# Editing a nanobody against a Microcystis glycosyltransferase

The target is a glycosyltransferase family A protein from Microcystis aeruginosa, possibly one domain of it: MLASFNQPILSIVSPTIGNFSGYWLQQLLSVQGNVEFILVYPPGTTAAFIADPRVKILYSLYKGETPQRAFGLMNATGQYILALDDDDFVHPDVVSHIPHPQLSHKLSPSRDLSKNT

The starting binder is a 123-residue nanobody (VHH): QVQLVESGGGLVQAGGSLRLSCTASGRTSGIQVMAWFRQAPGKERDRVSAINPKFGVTWYHDSVKGRFTISRDNAKNTVYLQMNSLKPEDTAVYYCAASRLLAADDESEYDYWGQGTQVTVSS

Structure prediction before any mutation:
Amino acid sequence: MLASFNQPILSIVSPTIGNFSGYWLQQLLSVQGNVEFILVYPPGTTAAFIADPRVKILYSLYKGETPQRAFGLMNATGQYILALDDDDFVHPDVVSHIPHPQLSHKLSPSRDLSKNT
Amino acid sequence: QVQLVESGGGLVQAGGSLRLSCTASGRTSGIQVMAWFRQAPGKERDRVSAINPKFGVTWYHDSVKGRFTISRDNAKNTVYLQMNSLKPEDTAVYYCAASRLLAADDESEYDYWGQGTQVTVSS
Repeated sequence: MLASFNQPILSIVSPTIGNFSGYWLQQLLSVQGNVEFILVYPPGTTAAFIADPRVKILYSLYKGETPQRAFGLMNATGQYILALDDDDFVHPDVVSHIPHPQLSHKLSPSRDLSKNT
Repeated sequence: QVQLVESGGGLVQAGGSLRLSCTASGRTSGIQVMAWFRQAPGKERDRVSAINPKFGVTWYHDSVKGRFTISRDNAKNTVYLQMNSLKPEDTAVYYCAASRLLAADDESEYDYWGQGTQVTVSS
């Protein structure tokens, strides 16, 4: 018996050390649709519990934003990938705007989005 | 308004088991996380376990992993804490708590609290 497979439309990859605000996290989780949220922590840290099943917690092999981002990108399964710092925001309807999503805050929208290949 | 009612506490010998129940009533549709906290005499209140009732995502404090299991019965708006292999160190008042936040770690992020139920583990 085969289980259904449902690839996310979008992977949002966020390197972090866990110092993000509660406001950032609430806005992130308000994103609608078939999305995975990949939070990448450095080794030796402890991630907070996040009770959203779309959230995946990863621990990179090395400290640093670059290796943490790279580890998240390697593990992303979505059709499209958005790299999002843990102090930047994205519109809750971002999936409906692919390939040209609108960011709700600091980042230039569509330039952070890439097709997963 | 949400009310939480705990039950199942009591006195048990070390190595024994207890099952705590917490039933939620009122406007429960906004609850994202239900959790068990405990407070031993002279200690701070610490989170023991948590669950998202809708999706079944669970969390355990390292001190109880492998011994305690949190579960839910959504038809009854009830979460359970099955406590096995109990130790004297597990003696505490156990509180059920609920939050409207998906990332509720600190006790200040829990909106609703039960009255607590005493668990005493004798050696």

The site comprises the target's helical Leu25, Gln26 and Leu29 and its loop residues Thr46 and Ala48 through Pro53. Numbering is sequential along each chain and follows no antibody scheme.

All structures and binding effects here come from computation, not from bench measurements. Each round edits the best design so far, called the reference, and is compared with it.

## Round 1

The edits are Val57→Leu in the binder's CDR2 and Asp105→Leu in CDR3. The starting design has no reliable pose, so neither old residue has a known partner. The predicted affinity trails that of the reference. The variant, though more hydrophobic, also lacks a trustworthy placement, so contacts cannot explain the loss.

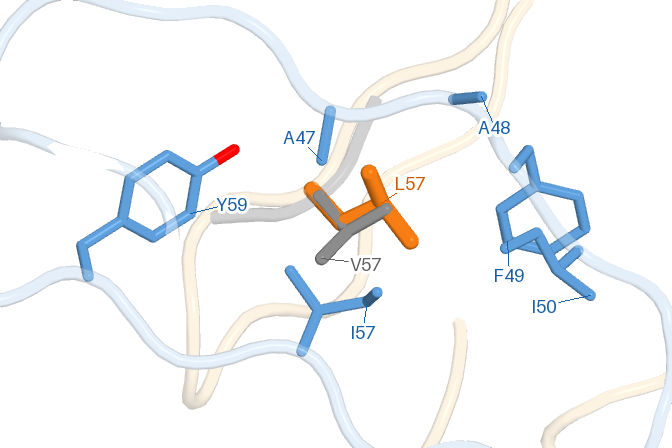
Val57→Leu near target Ala48, Phe49 and Ile50, with the old binder laid onto the new pose; in close-ups, old side chains are gray, new ones orange and target residues blue. Dashes in these pictures mark polar contacts in a single prediction; the text follows the consensus of the predictions, so the two can differ.

## Round 2

Val57→Ile adds a carbon in CDR2, and Leu102→Phe puts a ring in CDR3, both at positions without established contacts. The pair is predicted to reduce affinity. Docking remains uncertain and offers no reason.

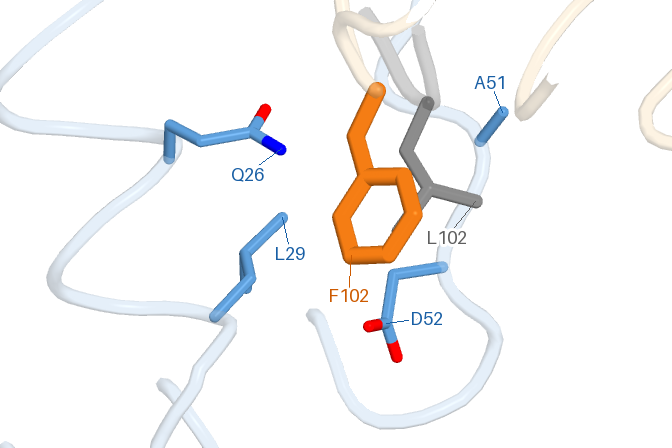
Leu102→Phe with target Gln26, Leu29, Ala51 and Asp52.

## Round 3

The binder is changed by Phe55→Arg and Leu101→Phe, which replace an aromatic ring with a charge in CDR2 and add a ring in CDR3. Neither old residue has a known partner. Modelled binding is impaired. With no dependable pose, the cause stays open.

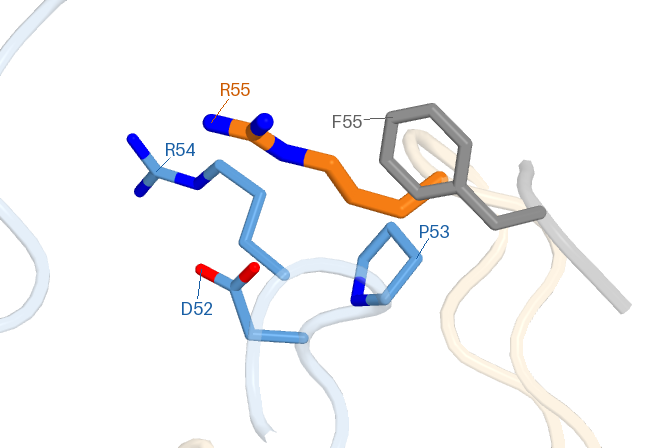
Phe55→Arg with target Asp52, Pro53 and Arg54.

## Round 4

Asn52→Asp adds a negative charge to CDR2, while Asp105→Phe removes one from CDR3. The old contacts are unknown. Computed affinity falls below the reference's, and the model still cannot place the binder with confidence.

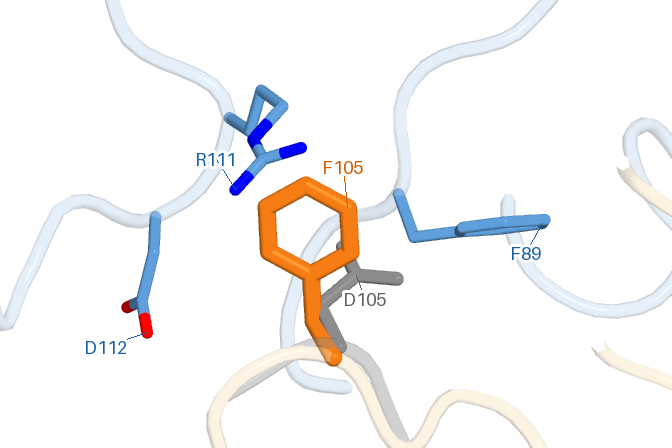
Asp105→Phe near target Phe89, Arg111 and Asp112, with the old binder laid onto the new pose.

## Round 5

Trp59→Tyr shrinks a CDR2 aromatic, and Asp105→Glu lengthens the CDR3 acid. Neither original has a defined contact. The prediction classes these edits as affinity-reducing. Conservative as they are, no credible interface emerges to show why.

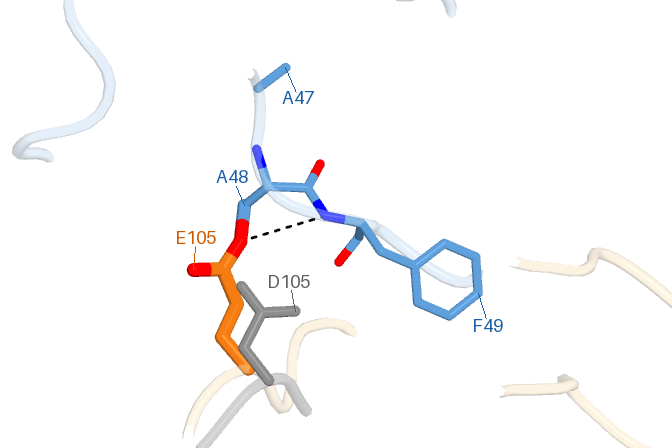
Asp105→Glu with target Ala47, Ala48 and Phe49.

## Round 6

Val33→Gly strips a side chain from CDR1 and comes with Phe55→Arg, again without known contacts to lose. What follows is weaker predicted binding. Glycine may loosen the loop, but the pose is too uncertain to support that explanation.

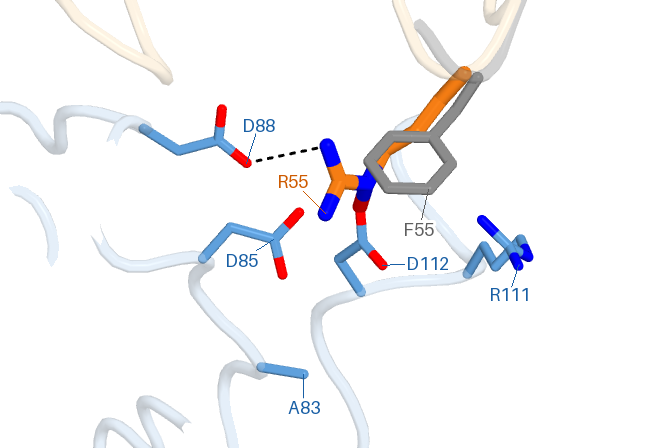
Phe55→Arg near target Asp85, Asp88 and Asp112, with the old binder laid onto the new pose.

## Round 7

Leu101→Asn and Asp105→Phe make one CDR3 position polar and another aromatic, neither having an assigned partner. The expected affinity is lower than the reference's. The binding mode is unresolved, so the loss goes unexplained.

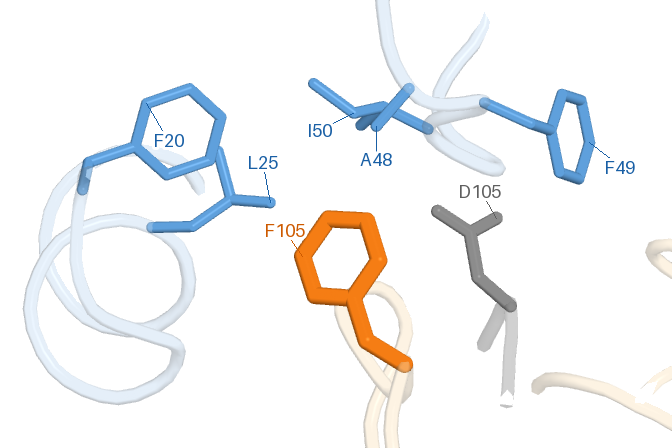
Asp105→Phe with target Phe20, Leu25, Phe49 and Ile50.

## Round 8

Val57→Asp puts an acid in CDR2, and Leu102→Met makes a CDR3 side chain more flexible. What the old residues touch is unknown. This combination is computed to lower affinity. It yields no reliable pose either, and the starting design remains the reference.

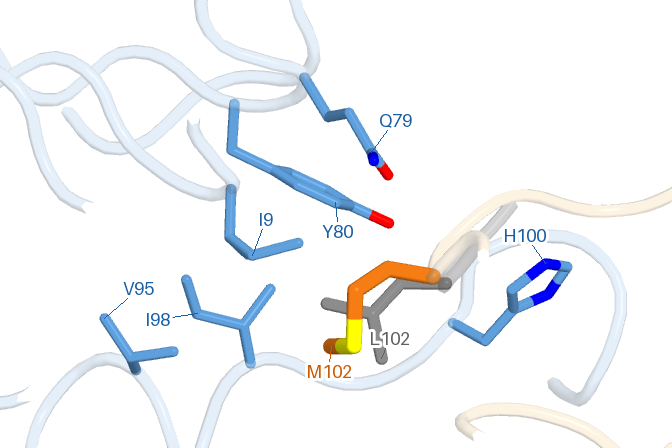
Leu102→Met near target Tyr80, Val95 and Ile98, with the old binder laid onto the new pose.

## Round 9

The binder takes Ala50→Val and Thr58→Ser, two CDR2 positions with no established contacts. Predicted binding is enhanced, and this variant becomes the reference.

There is now a pose worth reading. Val50 packs against target Phe49, while Ser58 only grazes it. Valine's extra methyl groups plausibly give the ring a better hydrophobic seat, although the two edits cannot be credited separately.

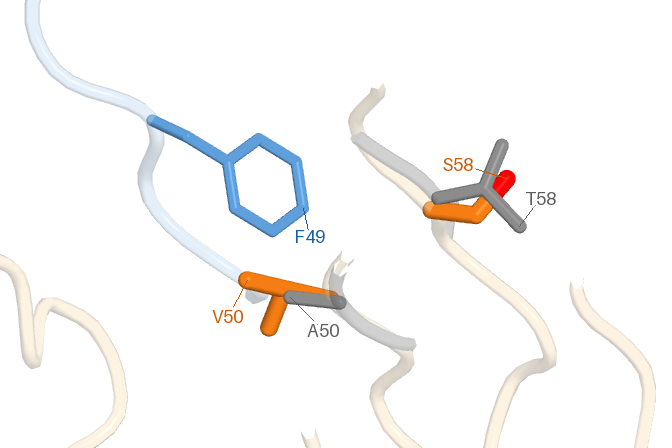
Ala50→Val and Thr58→Ser with target Phe49.

## Round 10

The edits are Val33→Thr and Asn52→Asp. In the reference, Val33 brushes target Ala51, and Asn52 packs against that alanine and hydrogen bonds to its backbone. The predicted affinity trails the reference's by a wide margin.

The pose becomes unreliable. Aspartate lacks asparagine's side-chain hydrogen bond donor and brings a negative charge near target Asp52, while threonine makes a nonpolar spot polar. Either could be responsible.

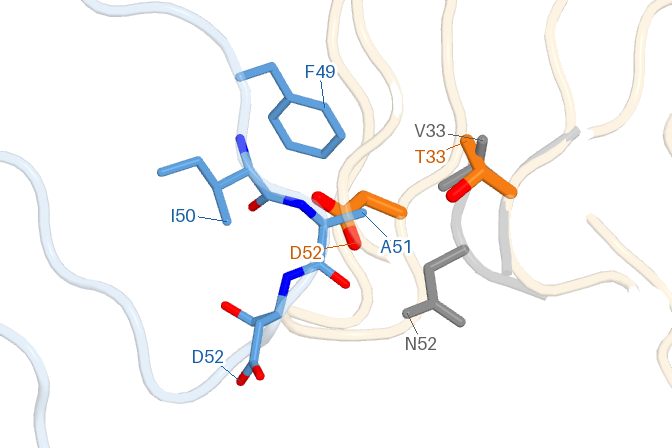
Asn52→Asp and Val33→Thr with target Phe49 through Asp52, the variant laid onto the earlier design's pose.

## Round 11

Val50→Pro and Ser58→Tyr replace a residue that rests on target Phe49 and one that just reaches it. The pair is predicted to reduce affinity sharply.

No dependable pose survives. Proline removes a backbone NH and may distort the strand supporting CDR2, and tyrosine may be too large for position 58.

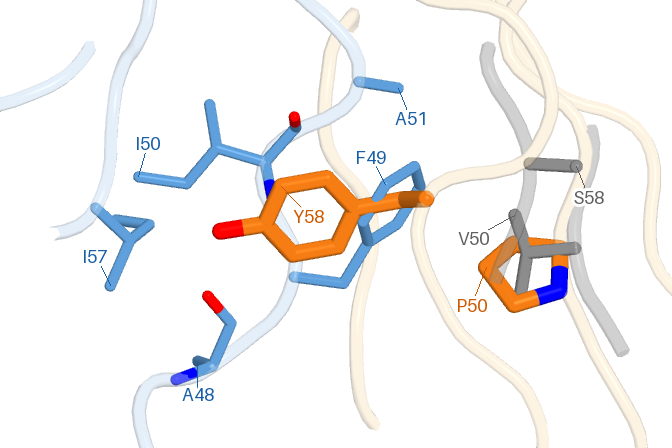
Ser58→Tyr and Val50→Pro with target Ala48 through Ala51, the variant laid onto the earlier design's pose.

## Round 12

The binder is changed by Val57→Asn and Ala104→Val. Val57 packs against target Phe49 and Pro53, whereas Ala104 makes no lasting contact. Modelled binding improves, and both edits carry forward.

Asn57 stays against Pro53 and hydrogen bonds to the backbone of target Ala51. Val104 packs on Phe49 and forms a backbone-to-backbone hydrogen bond with it. The binder's Val33 and Asn52 also gain packing on Phe49, and its Asp105 reaches target Ala48, while Leu102 gives up packing on target Leu29 and Ala51. The likely benefit is a better-enclosed ring together with polar partners for the loop's backbone.

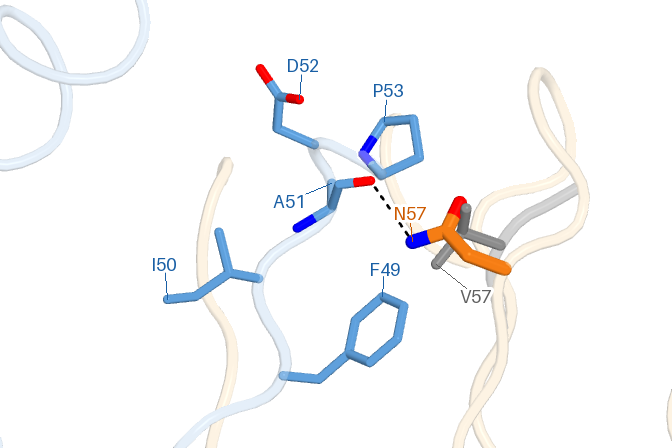
Val57→Asn with target Phe49 through Pro53.

## Round 13

The edits are Asn52→Pro and Ser58→Arg. Asn52 packs against target Phe49 and Ala51 and hydrogen bonds to the Ala51 backbone, while Ser58 sits at the edge of Phe49. Computed affinity falls far short of the reference's.

The model loses its confidence in the pose. Proline cannot donate a hydrogen bond and constrains the loop. Arginine, like tyrosine earlier, may overcrowd position 58.

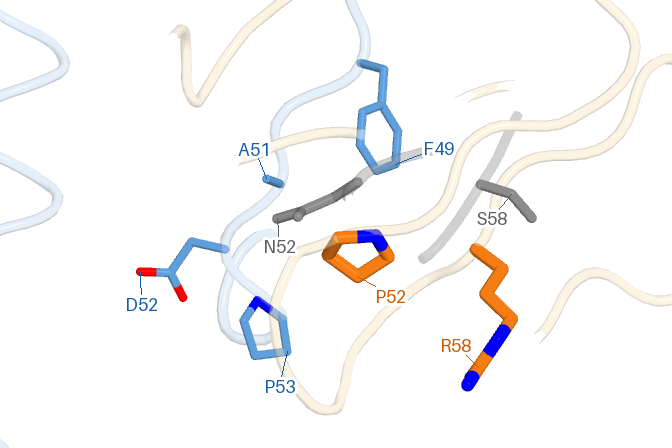
Asn52→Pro and Ser58→Arg with target Phe49, Ala51, Asp52 and Pro53.

## Round 14

Phe55→Leu replaces a ring that lies against target Pro53, and Ser58→Thr restores the starting residue where serine skims Phe49. The prediction marks the pair as affinity-reducing.

Leu55 still packs on Pro53, and Thr58 still hardly reaches Phe49. Asn57 shifts its hydrogen bond from the backbone of target Ala51 to that of Ile50. Such similar contacts explain little. Leucine may cover proline less well than a ring does, or serine may have contributed in round 9.

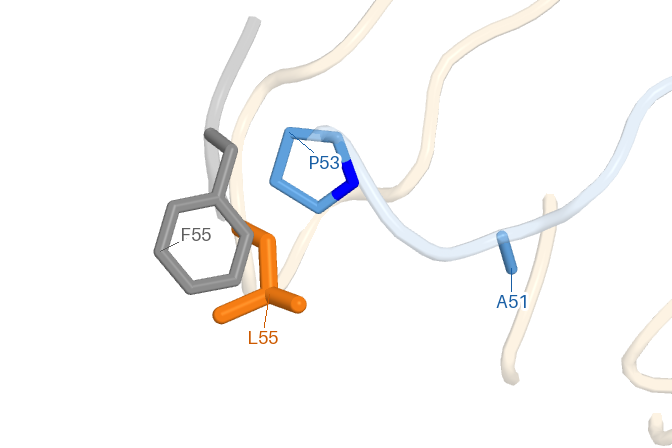
Phe55→Leu with target Ala51 and Pro53.

## Round 15

The binder receives Asn52→Leu and Ala103→Asn. Asn52 provides its packing on target Phe49 and Ala51 and its bond to the Ala51 backbone, and Ala103 lightly touches target Leu25, Phe49 and Ile50. What follows is a large loss of predicted binding.

The variant has no trustworthy placement. Leucine puts nonpolar bulk beside the target's backbone, and asparagine puts an amide among hydrophobic side chains. Both are plausible mismatches.

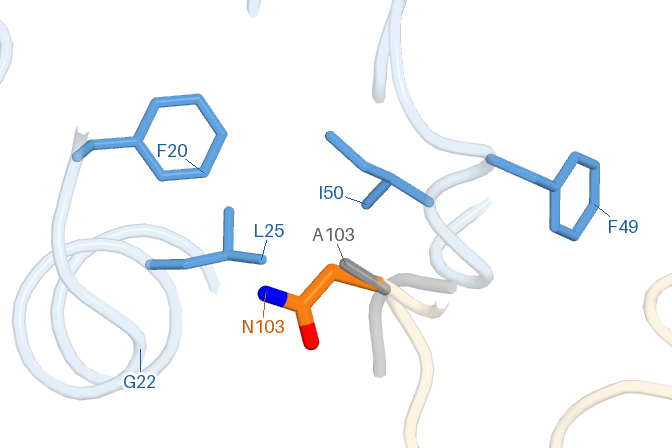
Ala103→Asn with target Phe20, Leu25, Phe49 and Ile50, the variant laid onto the earlier design's pose.

## Round 16

The edits are Asn52→Ser and Phe55→Arg. Asn52 contacts target Phe49 and Ala51, including the Ala51 backbone, and Phe55 rests on target Pro53. The predicted affinity exceeds that of the reference, so this variant takes its place.

Ser52 keeps the packing but drops the hydrogen bond. Arg55 now bonds to the Ala51 backbone, packs along target Asp52 and Pro53, and forms a salt bridge with Asp52. Asn57 gains packing on Phe49 and trades its Ala51 bond for bonds to the backbones of target Ile50 and Asp52.

The smaller serine may make room for this network. Arg55 belongs to losing pairs in rounds 3 and 6, so any benefit it brings probably depends on the surrounding residues.

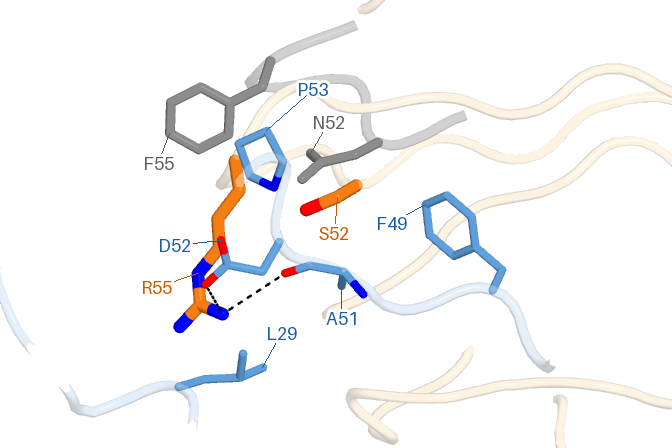
Asn52→Ser and Phe55→Arg with target Leu29, Phe49, Ala51, Asp52 and Pro53.

## Round 17

Leu102→Lys and Ala103→Lys add positive charge to CDR3. Leu102 packs against target Gln26 and shares a backbone hydrogen bond with Ala51. Ala103 grazes target Leu25, Ala48, Phe49 and Ile50. The pair is computed to reduce affinity greatly.

Lys102 keeps the backbone bond but loses Gln26, and Arg55 no longer packs on target Asp52. Lys103 pushes against target Phe20, Leu25, Ala48 and Ile50. That added contact probably comes at the cost of partly burying a charge in a hydrophobic patch.

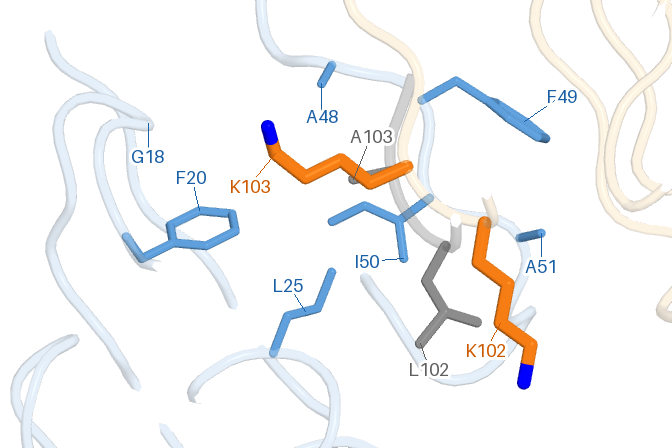
Ala103→Lys and Leu102→Lys with target Phe20, Leu25 and Ala48 through Ala51.

## Round 18

The binder is changed by Val33→Ile and Asn57→Leu. Val33 packs against target Phe49. Asn57 packs on target Phe49, Asp52 and Pro53 and hydrogen bonds to the Ile50 and Asp52 backbones. Modelled binding is heavily impaired.

Both new residues keep the old packing and add target Ala51, and Ala103 settles against target Ile50. However, the hydrogen bonds from position 57 vanish, and Arg55 loses its packing on Asp52. Extra hydrophobic contact apparently cannot pay for leaving backbone groups unpaired, though crowding by Ile33 may contribute.

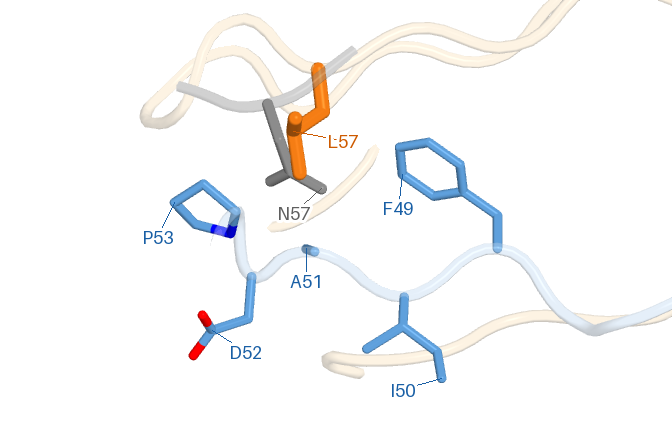
Asn57→Leu with target Phe49 through Pro53.

## The resulting design

The best design overall comes from round 16: QVQLVESGGGLVQAGGSLRLSCTASGRTSGIQVMAWFRQAPGKERDRVSVISPKRGNSWYHDSVKGRFTISRDNAKNTVYLQMNSLKPEDTAVYYCAASRLLAVDDESEYDYWGQGTQVTVSS

It carries Ala50→Val, Asn52→Ser, Phe55→Arg, Val57→Asn, Thr58→Ser and Ala104→Val. Its predicted binding is far better than the start's, and its modelled interface is confident.

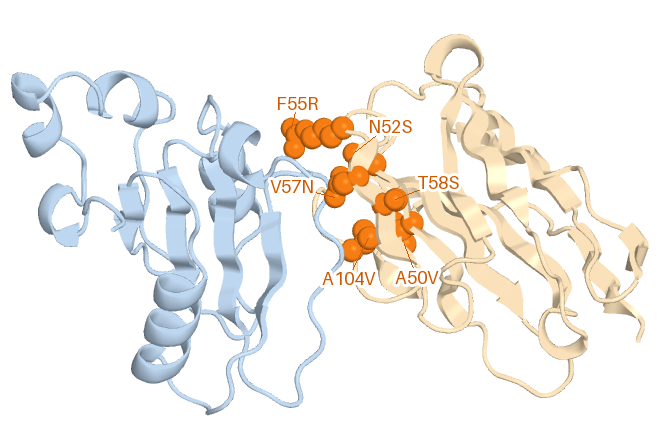
The whole final complex, with the target pale blue, the binder pale orange and side chains that differ from the start as orange spheres.

## What this target wants

The predictions favor a binder that surrounds target Phe49. Compact valines at binder positions 33, 50 and 104 pack against it, along with Trp59, Ser52 and Asn57.

They also favor polar partners for the rest of that loop. Asn57 bonds to the backbone of target Ile50 and Asp52, and Arg55 bonds to the Ala51 backbone while pairing with the Asp52 charge. In CDR3, the backbones of Leu102 and Val104 bond to target Ala51 and Phe49, while Leu102 and Asp105 pack on target Gln26 and Ala48.

Binder positions 52 and 58 appear to suit small, neutral polar residues, and position 103 a small nonpolar one. The predictions disfavor proline at 50 or 52, aspartate or leucine at 52, bulk at 58, leucine at 57, asparagine at 103, and lysines at 102 and 103. Every edit is tested in a pair, so these position-by-position preferences remain inferences.